The starting design was a minibinder of 65 residues, built from helices and modelled against an ASCH domain-containing protein from bacteria. In the computed complex, its third and fourth helices lay against the target, mostly over loops. Everything described here, from the shapes of the complexes to the changes in binding, was calculated by computer, and none of it was measured at the bench. The two chains were as follows.

Target, ASCH domain-containing protein: MKALSIKQPWATLIANGIKTLEVRSWKVNYRGPLVIVSSKQPNRIALEEHGLENAPNGVTIALVDLFNVREGRRQDKKAALVDPTGKYVWEMRMIQKLPAVPVKGRLGFYDLPVGVARKCGLTSGA

Starting design: QSEAEVLAMSPAALLRYLRRRVRRDAARGNLDEAQDWADGHAYMIENYPRHPAVYEALQRLVDGL

This is the structural model for those sequences.
Amino acid sequence: MKALSIKQPWATLIANGIKTLEVRSWKVNYRGPLVIVSSKQPNRIALEEHGLENAPNGVTIALVDLFNVREGRRQDKKAALVDPTGKYVWEMRMIQKLPAVPVKGRLGFYDLPVGVARKCGLTSGA
Amino acid sequence: QSEAEVLAMSPAALLRYLRRRVRRDAARGNLDEAQDWADGHAYMIENYPRHPAVYEALQRLVDGL
């Protein structure tokens, strides 16, 4: 199961369906299920601005469908909650919220540890 | 640095390049940008070609911010 670490509050805003575009300077060819893990370090200013001071860090948050990656445009600001001009937007659709299982996030685009996936009910069917 | 240039670097040169950029962005208070850039380069070096020691050094650098 692929995972991506995202700072709070953005991870929770994705889980709540408020943020549907993740903004990154880099792209991936992968499309499909993606576990959102909240980073250990939040964006503290954004936490306060969104009233999410209690959002959990360093845990699993949501399973999403990453269905497209494209160049960001200024009009994407509402869905991304930041201006993504000059970057990529990763288009995500909520599948389900996950229980908050502690996990040490990795840089980049990584495989969720099998034990964590099991605690989330995301066991590989293979 | 282009993707091709990054992937052609020796591990030592690559690590110097990555450390310089991450530290520069962090010193300017751009912690989200430093994280985003580090994530992109970690993805790149894990997929083409693999440099496990460089990845782990970059991971430790970002963890210490």

Helix 3 of the binder made most of the polar contacts. Its D32 formed a salt bridge with target K7 and a hydrogen bond to target N43. D36 was the busiest residue: it lay against R24 and S25 of the target, hydrogen-bonded to S25 and W26, and paired with the charge of K87. D39 formed a salt bridge with target R24, touched W26 and G108, and hydrogen-bonded to the backbone of G108. Farther along the helix, Y43 covered W26, V28 and F109 of the target.

Target L107 was the main greasy contact. Binder A42 from helix 3 and Y55, L58, Q59 and V62 from helix 4 all gathered around it. Y55 and Q59 also hydrogen-bonded to its backbone, while E56 formed a salt bridge with the neighboring target residue, R106. This design was the first template, and each variant was compared with the best design up to that point.

The first variant was G40S+A42I, both in helix 3 of the binder. G40 had only a slight contact with target W26, and A42 sat against target L107. Effect on affinity, as predicted: strongly detrimental, so the template stayed as it was. S40 now rested against W26, and I42 kept its contact with L107. Elsewhere, however, binder D32 lost its salt bridge with target K7 and turned toward W10, and D36 lost the hydrogen bond from its own backbone to W26. Both new side chains were larger than the old ones, so a likely reason is that this part of the helix had little room for added bulk.

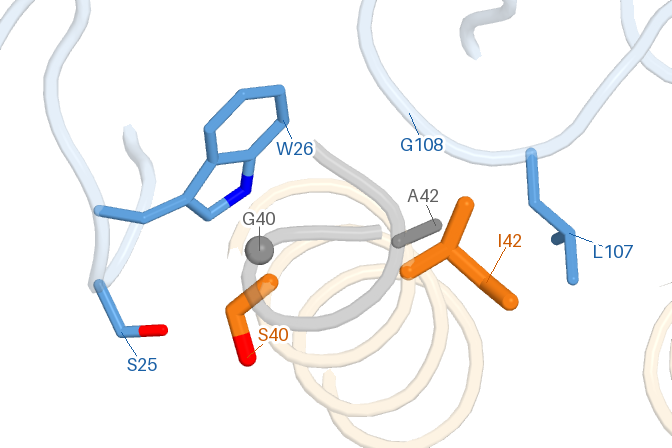
Close-up of G40S+A42I, with the old side chains in gray, the new ones in orange and target residues S25, W26, L107 and G108 in blue. In every panel, a dashed line is a polar contact in that particular model; the description keeps to bonds found in a majority of the models.

The next variant carried one substitution, Y43Q. In the template, Y43 of the binder covered W26, V28 and F109 of the target with its aromatic ring. The variant was predicted to bind the target about as well as the template, and the substitution was not carried forward. Q43 still touched W26 and F109 but no longer reached V28, and it gained a hydrogen bond to the backbone of F109. The new polar contact probably made up for the lost aromatic surface.

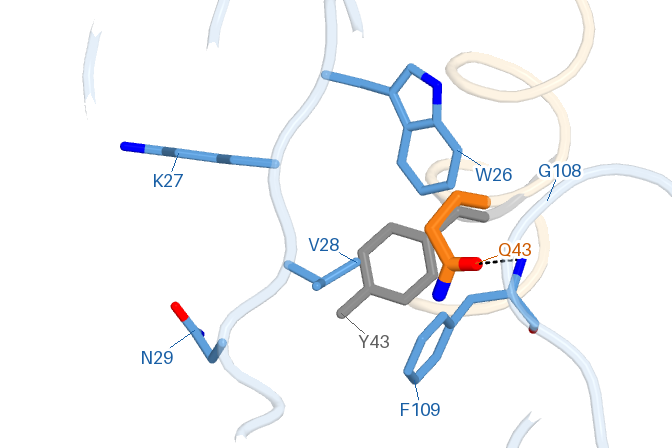
Close-up of Y43Q, with target residues W26, K27, V28, N29, G108 and F109.

Helix 4 came next, with Q59V+V62Y. Q59 of the binder touched target L107 and hydrogen-bonded to its backbone, and V62 lay against the same leucine. Predicted affinity was greatly diminished versus the template, which was kept. The model could not place either new side chain reliably, so there are no new contacts to interpret. Valine has no polar group in its side chain to replace the hydrogen bond made by Q59, which may account for part of the loss, but the two substitutions were not tested apart.

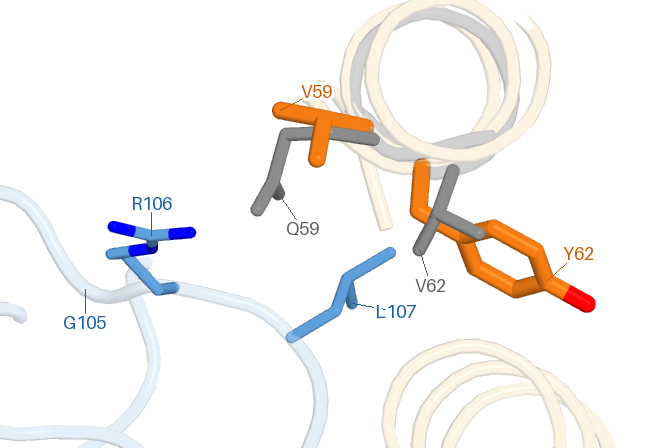
Close-up of Q59V+V62Y, with target residues G105, R106 and L107.

The variant E33V+Y43M+L58V changed three binder positions. E33, in helix 3, made slight contact with target K87; Y43 covered W26, V28 and F109; and L58, in helix 4, sat against L107. Swapped into the template, the trio was predicted to impair binding severely, and none of it was kept. V33 had no lasting contact with the target. M43 touched W26, W90, G108 and F109, while V58 had only a light contact with L107. Binder D32 also lost its hydrogen bond to target N43, and D36 lost part of its hold on R24 and S25. The shorter V58 probably covered L107 less well, though the share of each substitution is unknown.

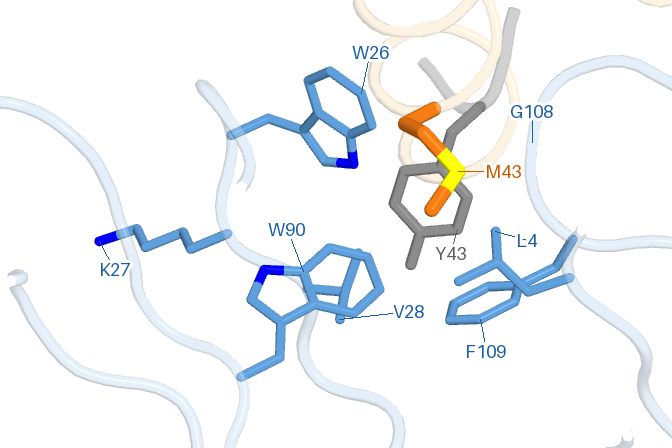
Close-up of Y43M, from the variant E33V+Y43M+L58V, with target residues L4, W26, K27, V28, W90, G108 and F109.

E33M+D39R+D63S followed. E33 was again the residue lightly touching target K87. D39 made the salt bridge with target R24, the contacts with W26 and G108, and the hydrogen bond to the backbone of G108. D63, in helix 4, had no lasting contact. The predicted effect on binding was strongly detrimental, and the template did not change. None of the three new side chains was placed with confidence. The most likely problem was D39R, which exchanged a negative charge for a positive one close to the positive R24, but its partners were never separated from it.

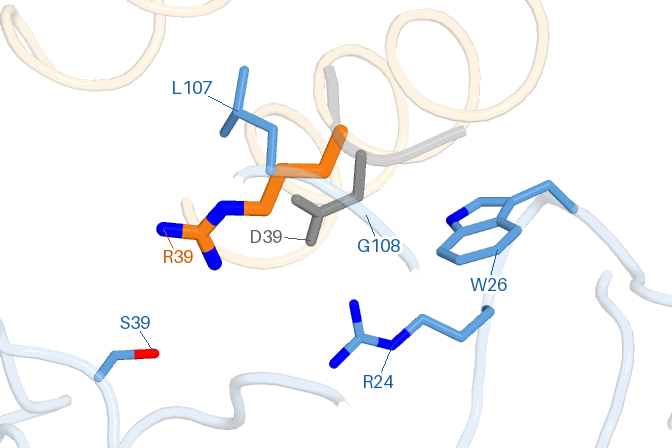
Close-up of D39R, from the variant E33M+D39R+D63S, with target residues R24, W26, S39, L107 and G108.

The variant Q59T+D63I returned to helix 4. Q59 supplied contact with target L107 and a hydrogen bond to its backbone, whereas D63 touched nothing steadily. Effect on affinity, by prediction: detrimental, though less so than in the variant that combined Q59V with V62Y. The template was retained. T59 still touched L107 but lost the hydrogen bond, I63 brushed K40 and Q41 of the target, and binder D32 no longer formed its salt bridge with K7. Threonine is shorter than glutamine, which may explain the lost hydrogen bond.

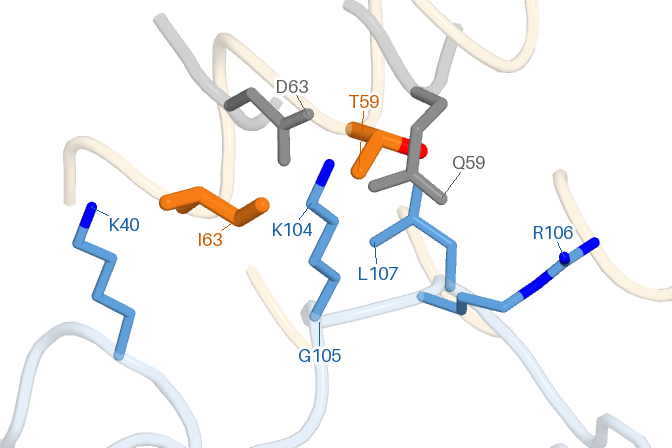
Close-up of Q59T+D63I, with target residues K40, K104, G105, R106 and L107.

E46Q was tested alone. E46 lies toward the end of helix 3 in the binder and had no steady contact with the target. The variant was predicted to bind the target better, and E46Q became part of the template. Q46 made light contact with L107, G108, F109 and Y110 of the target. These residues carry no charge, so a neutral side chain probably suited them better than a negative one. As the only substitution, E46Q can be given the credit for this predicted gain.

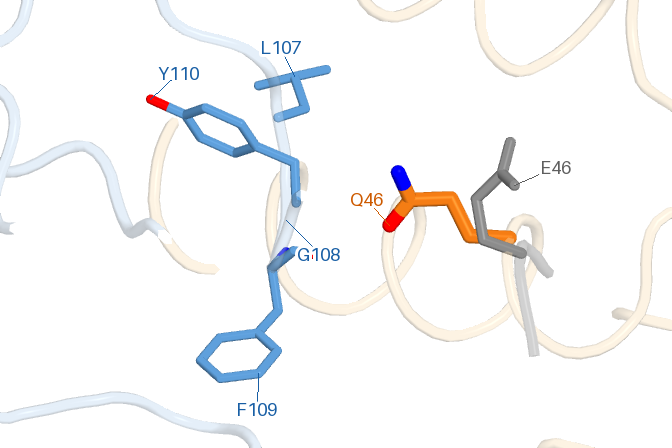
Close-up of E46Q, with target residues L107, G108, F109 and Y110.

Q35E+Y43Q was then built on that template. Q35, in helix 3 of the binder, lay against target K7, and Y43 still covered W26, V28 and F109. Predicted affinity improved over the template, and both substitutions were carried forward. E35 formed a salt bridge with K7. Q43 touched W26 and F109 and hydrogen-bonded to the backbone of F109, as it had when tested alone. Binder D36 lost its salt bridge with target K87, and D39 lost its packing against G108. Because Y43Q alone had been neutral in the starting design, the new pairing of E35 with the positive K7 is the likelier source of the gain, although the template had changed in between.

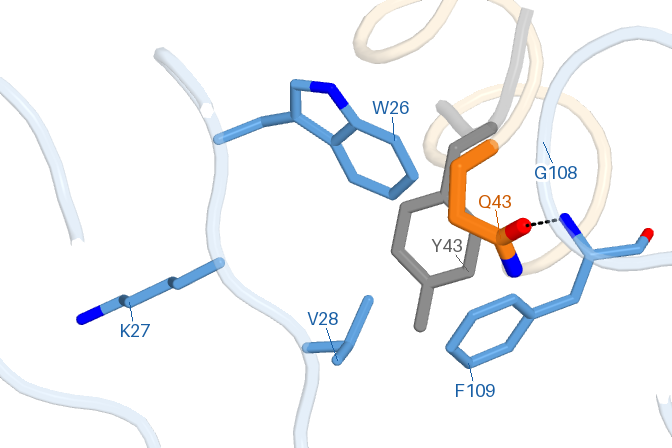
Close-up of Y43Q, from the variant Q35E+Y43Q, with target residues W26, K27, V28, G108 and F109.

The variant L31Q+D39N+P52K combined two positions in helix 3 with one in helix 4. L31 and P52 of the binder had no steady contact with the target. D39 formed its salt bridge with R24, touched W26 and hydrogen-bonded to the backbone of G108. Swapped into the template, the three substitutions were predicted to boost binding, and all were kept. N39 gave up the salt bridge, kept W26 and the hydrogen bond to G108, and added contact with L107. Q31 lightly touched K7 and Q41, K52 touched nothing, and binder Q43 regained V28. These contacts do not show which substitution helped, only that the salt bridge with R24 was not essential in this combination.

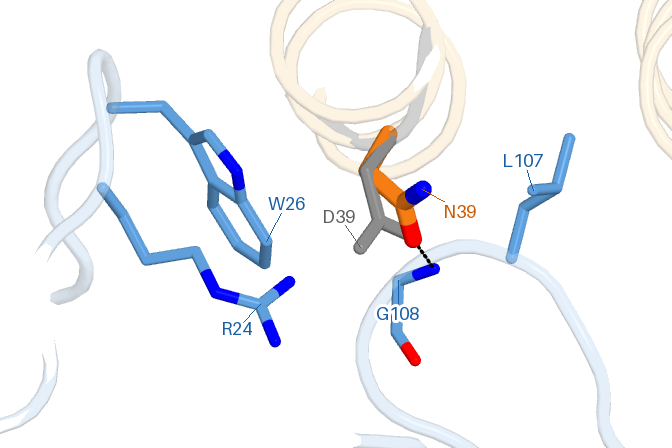
Close-up of D39N, from the variant L31Q+D39N+P52K, with target residues R24, W26, L107 and G108.

Q1L+G64S altered the two ends of the binder. Q1 lies in a loop and G64 in helix 4, and neither had a lasting contact with the target. The predicted effect on binding was neutral, so the template was left alone. L1 and S64 made no steady contacts either, which fits the absence of any clear change.

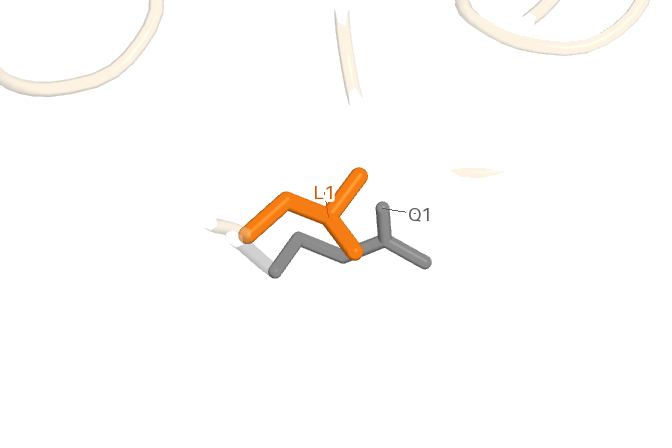
Close-up of Q1L, from the variant Q1L+G64S, with no target residue near enough to be drawn.

Q43K+E56Q changed two working positions in the binder. Q43 touched target W26 and V28 and hydrogen-bonded to the backbone of F109, while E56 held a salt bridge with target R106. The variant was predicted to bind the target worse, and the template stayed. K43 kept only W26, and Q56 had no steady contact at all. Binder D36 regained its salt bridge with K87, evidently without making up the difference. A neutral glutamine cannot pair with the charge of R106, so that loss probably contributed, alongside the contacts given up at position 43.

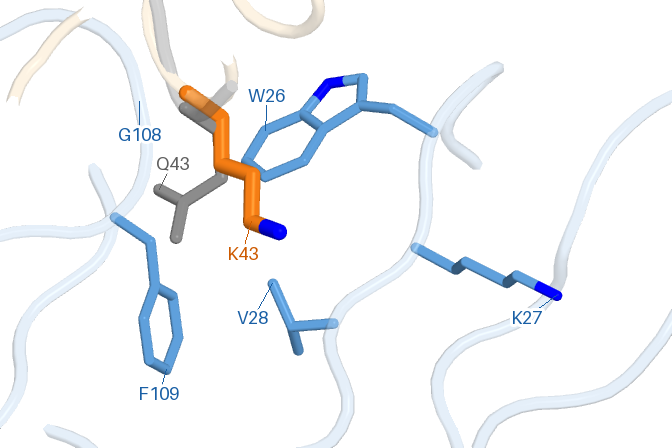
Close-up of Q43K, from the variant Q43K+E56Q, with target residues W26, K27, V28, G108 and F109.

E3D+Y48V lay away from the interface. E3 is in helix 1 of the binder and Y48 in a loop, and neither had steady contact with the target. Predicted affinity improved over the template, and both substitutions were carried forward. D3 and V48 still touched nothing on the target, so the contacts do not explain the gain, nor do they show which of the two mattered.

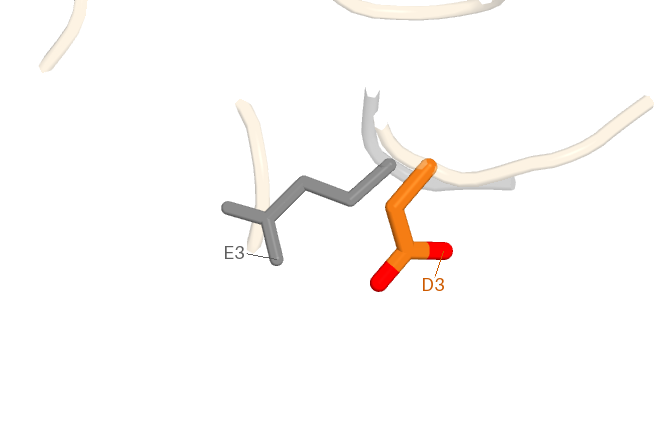
Close-up of E3D, from the variant E3D+Y48V, with no target residue near enough to be drawn.

E33D+E35P went back to the acidic stretch of helix 3. E33 lightly touched target K87, and E35 held the salt bridge with K7. The pair was predicted to impair binding severely, and the template was unchanged. Neither new side chain had a reliable position in the model. Proline cannot form the salt bridge with K7 and tends to disturb helices, so E35P is the likelier culprit, though E33D was never tested alone.

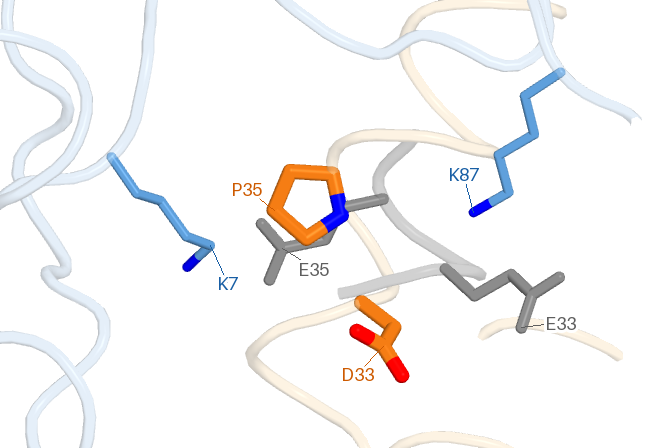
Close-up of E33D+E35P, with target residues K7 and K87.

G40K+A42S revisited two neighboring positions. G40 of the binder slightly touched target W26, and A42 sat against L107. The predicted effect was strongly detrimental, and neither substitution was kept. K40 now lay against W26, and S42 still touched L107. E35 gained packing against K7, and D36 regained its salt bridge with K87. Against that, D36 lost the hydrogen bond from its backbone to W26, and Q43 lost its packing against V28 and F109. Extra bulk at one or both positions may again have disturbed the fit.

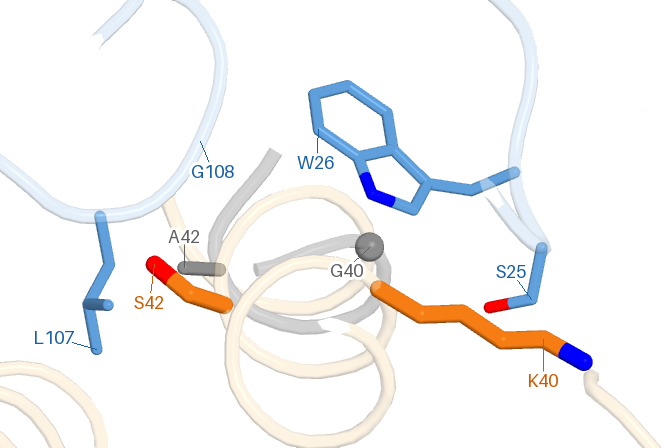
Close-up of G40K+A42S, with target residues S25, W26, L107 and G108.

A42R+L58E+Q59E placed three charged side chains around target L107. In the template, binder A42 and L58 lay against that leucine, and Q59 touched both R106 and L107 while hydrogen-bonding to the backbone of L107. Effect on affinity: strongly detrimental by prediction, with the template retained. The model gave no dependable position for any of the three. Charged groups generally pair poorly with a greasy residue such as L107, which is the simplest explanation for the group as a whole.

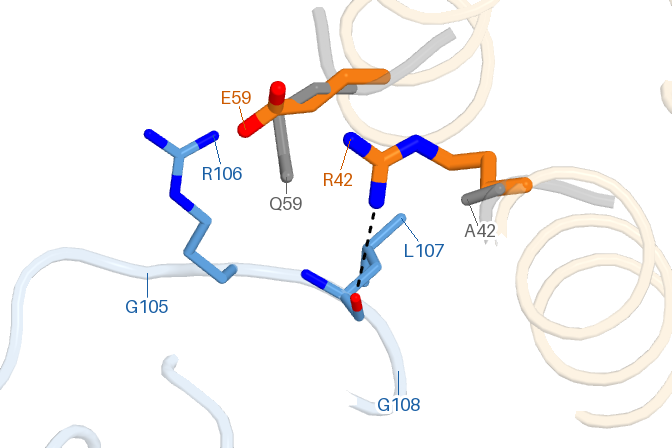
Close-up of A42R+Q59E, from the variant A42R+L58E+Q59E, with target residues G105, R106, L107 and G108.

The last variant was N39D+L58E. N39 of the binder touched target W26 and L107 and hydrogen-bonded to the backbone of G108, and L58 lay against L107. The variant was predicted to bind the target far worse, so the template stood. D39 recovered the salt bridge with R24 and kept the other contacts of N39, and E58 still touched L107. Since aspartate had served at position 39 in earlier templates, suspicion falls on the charge that L58E set against L107, but the two were not separated.

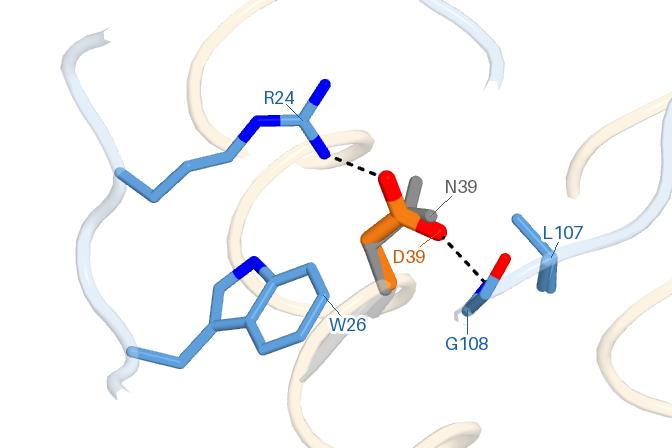
Close-up of N39D, from the variant N39D+L58E, with target residues R24, W26, L107 and G108.

The overall best was therefore the template that had taken up E3D+Y48V. It carried eight substitutions, E3D+L31Q+Q35E+D39N+Y43Q+E46Q+Y48V+P52K, and was predicted to bind far better than the starting design. In its final model, Q46 also hydrogen-bonded to the backbone of target F109.

Final design: QSDAEVLAMSPAALLRYLRRRVRRDAARGNQDEAEDWANGHAQMIQNVPRHKAVYEALQRLVDGL

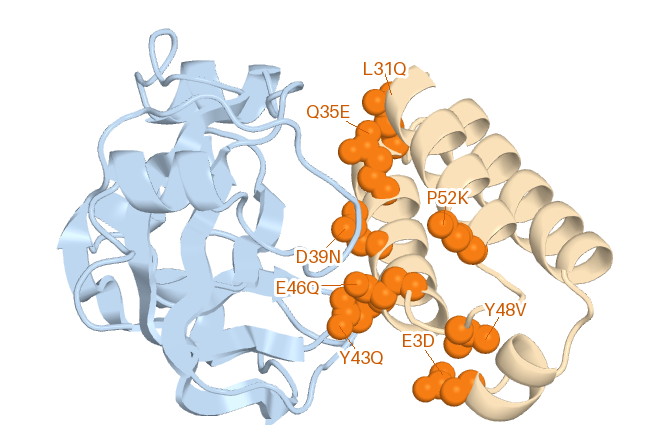
The whole final complex, with the target in pale blue, the binder in pale orange and the side chains that differ from the start as orange spheres.

For this target, the predictions favor a binder whose helix 3 offers acidic and polar side chains and whose helix 4 closes around L107. Acids at positions 32 and 35 suit the positive K7. D36, which was never changed, serves S25 and W26. Position 39 accepted aspartate or asparagine, both able to hydrogen-bond to the backbone of G108, while arginine appeared only in a variant that fared far worse. Glutamine is favored at 46, the one gain traced to a single substitution. It also works at 43, where tyrosine was its equal in the starting design.

Around L107, the predictions favor keeping A42, L58, Q59 and V62, along with Y55, which was never varied. Every replacement tried at positions 42, 58, 59 and 62 came in a losing variant, whether larger, smaller or charged, but always with other substitutions, so the blame at each remains uncertain. The same caution applies to G40 and E33, which are best left alone, and to E56, whose negative charge matches R106. What to avoid, then, is positive charge near R24, charge against L107, extra bulk around positions 40 and 42, and proline at 35. Positions away from the interface can still matter, as E3D+Y48V suggested, but the contacts give no rule for choosing them.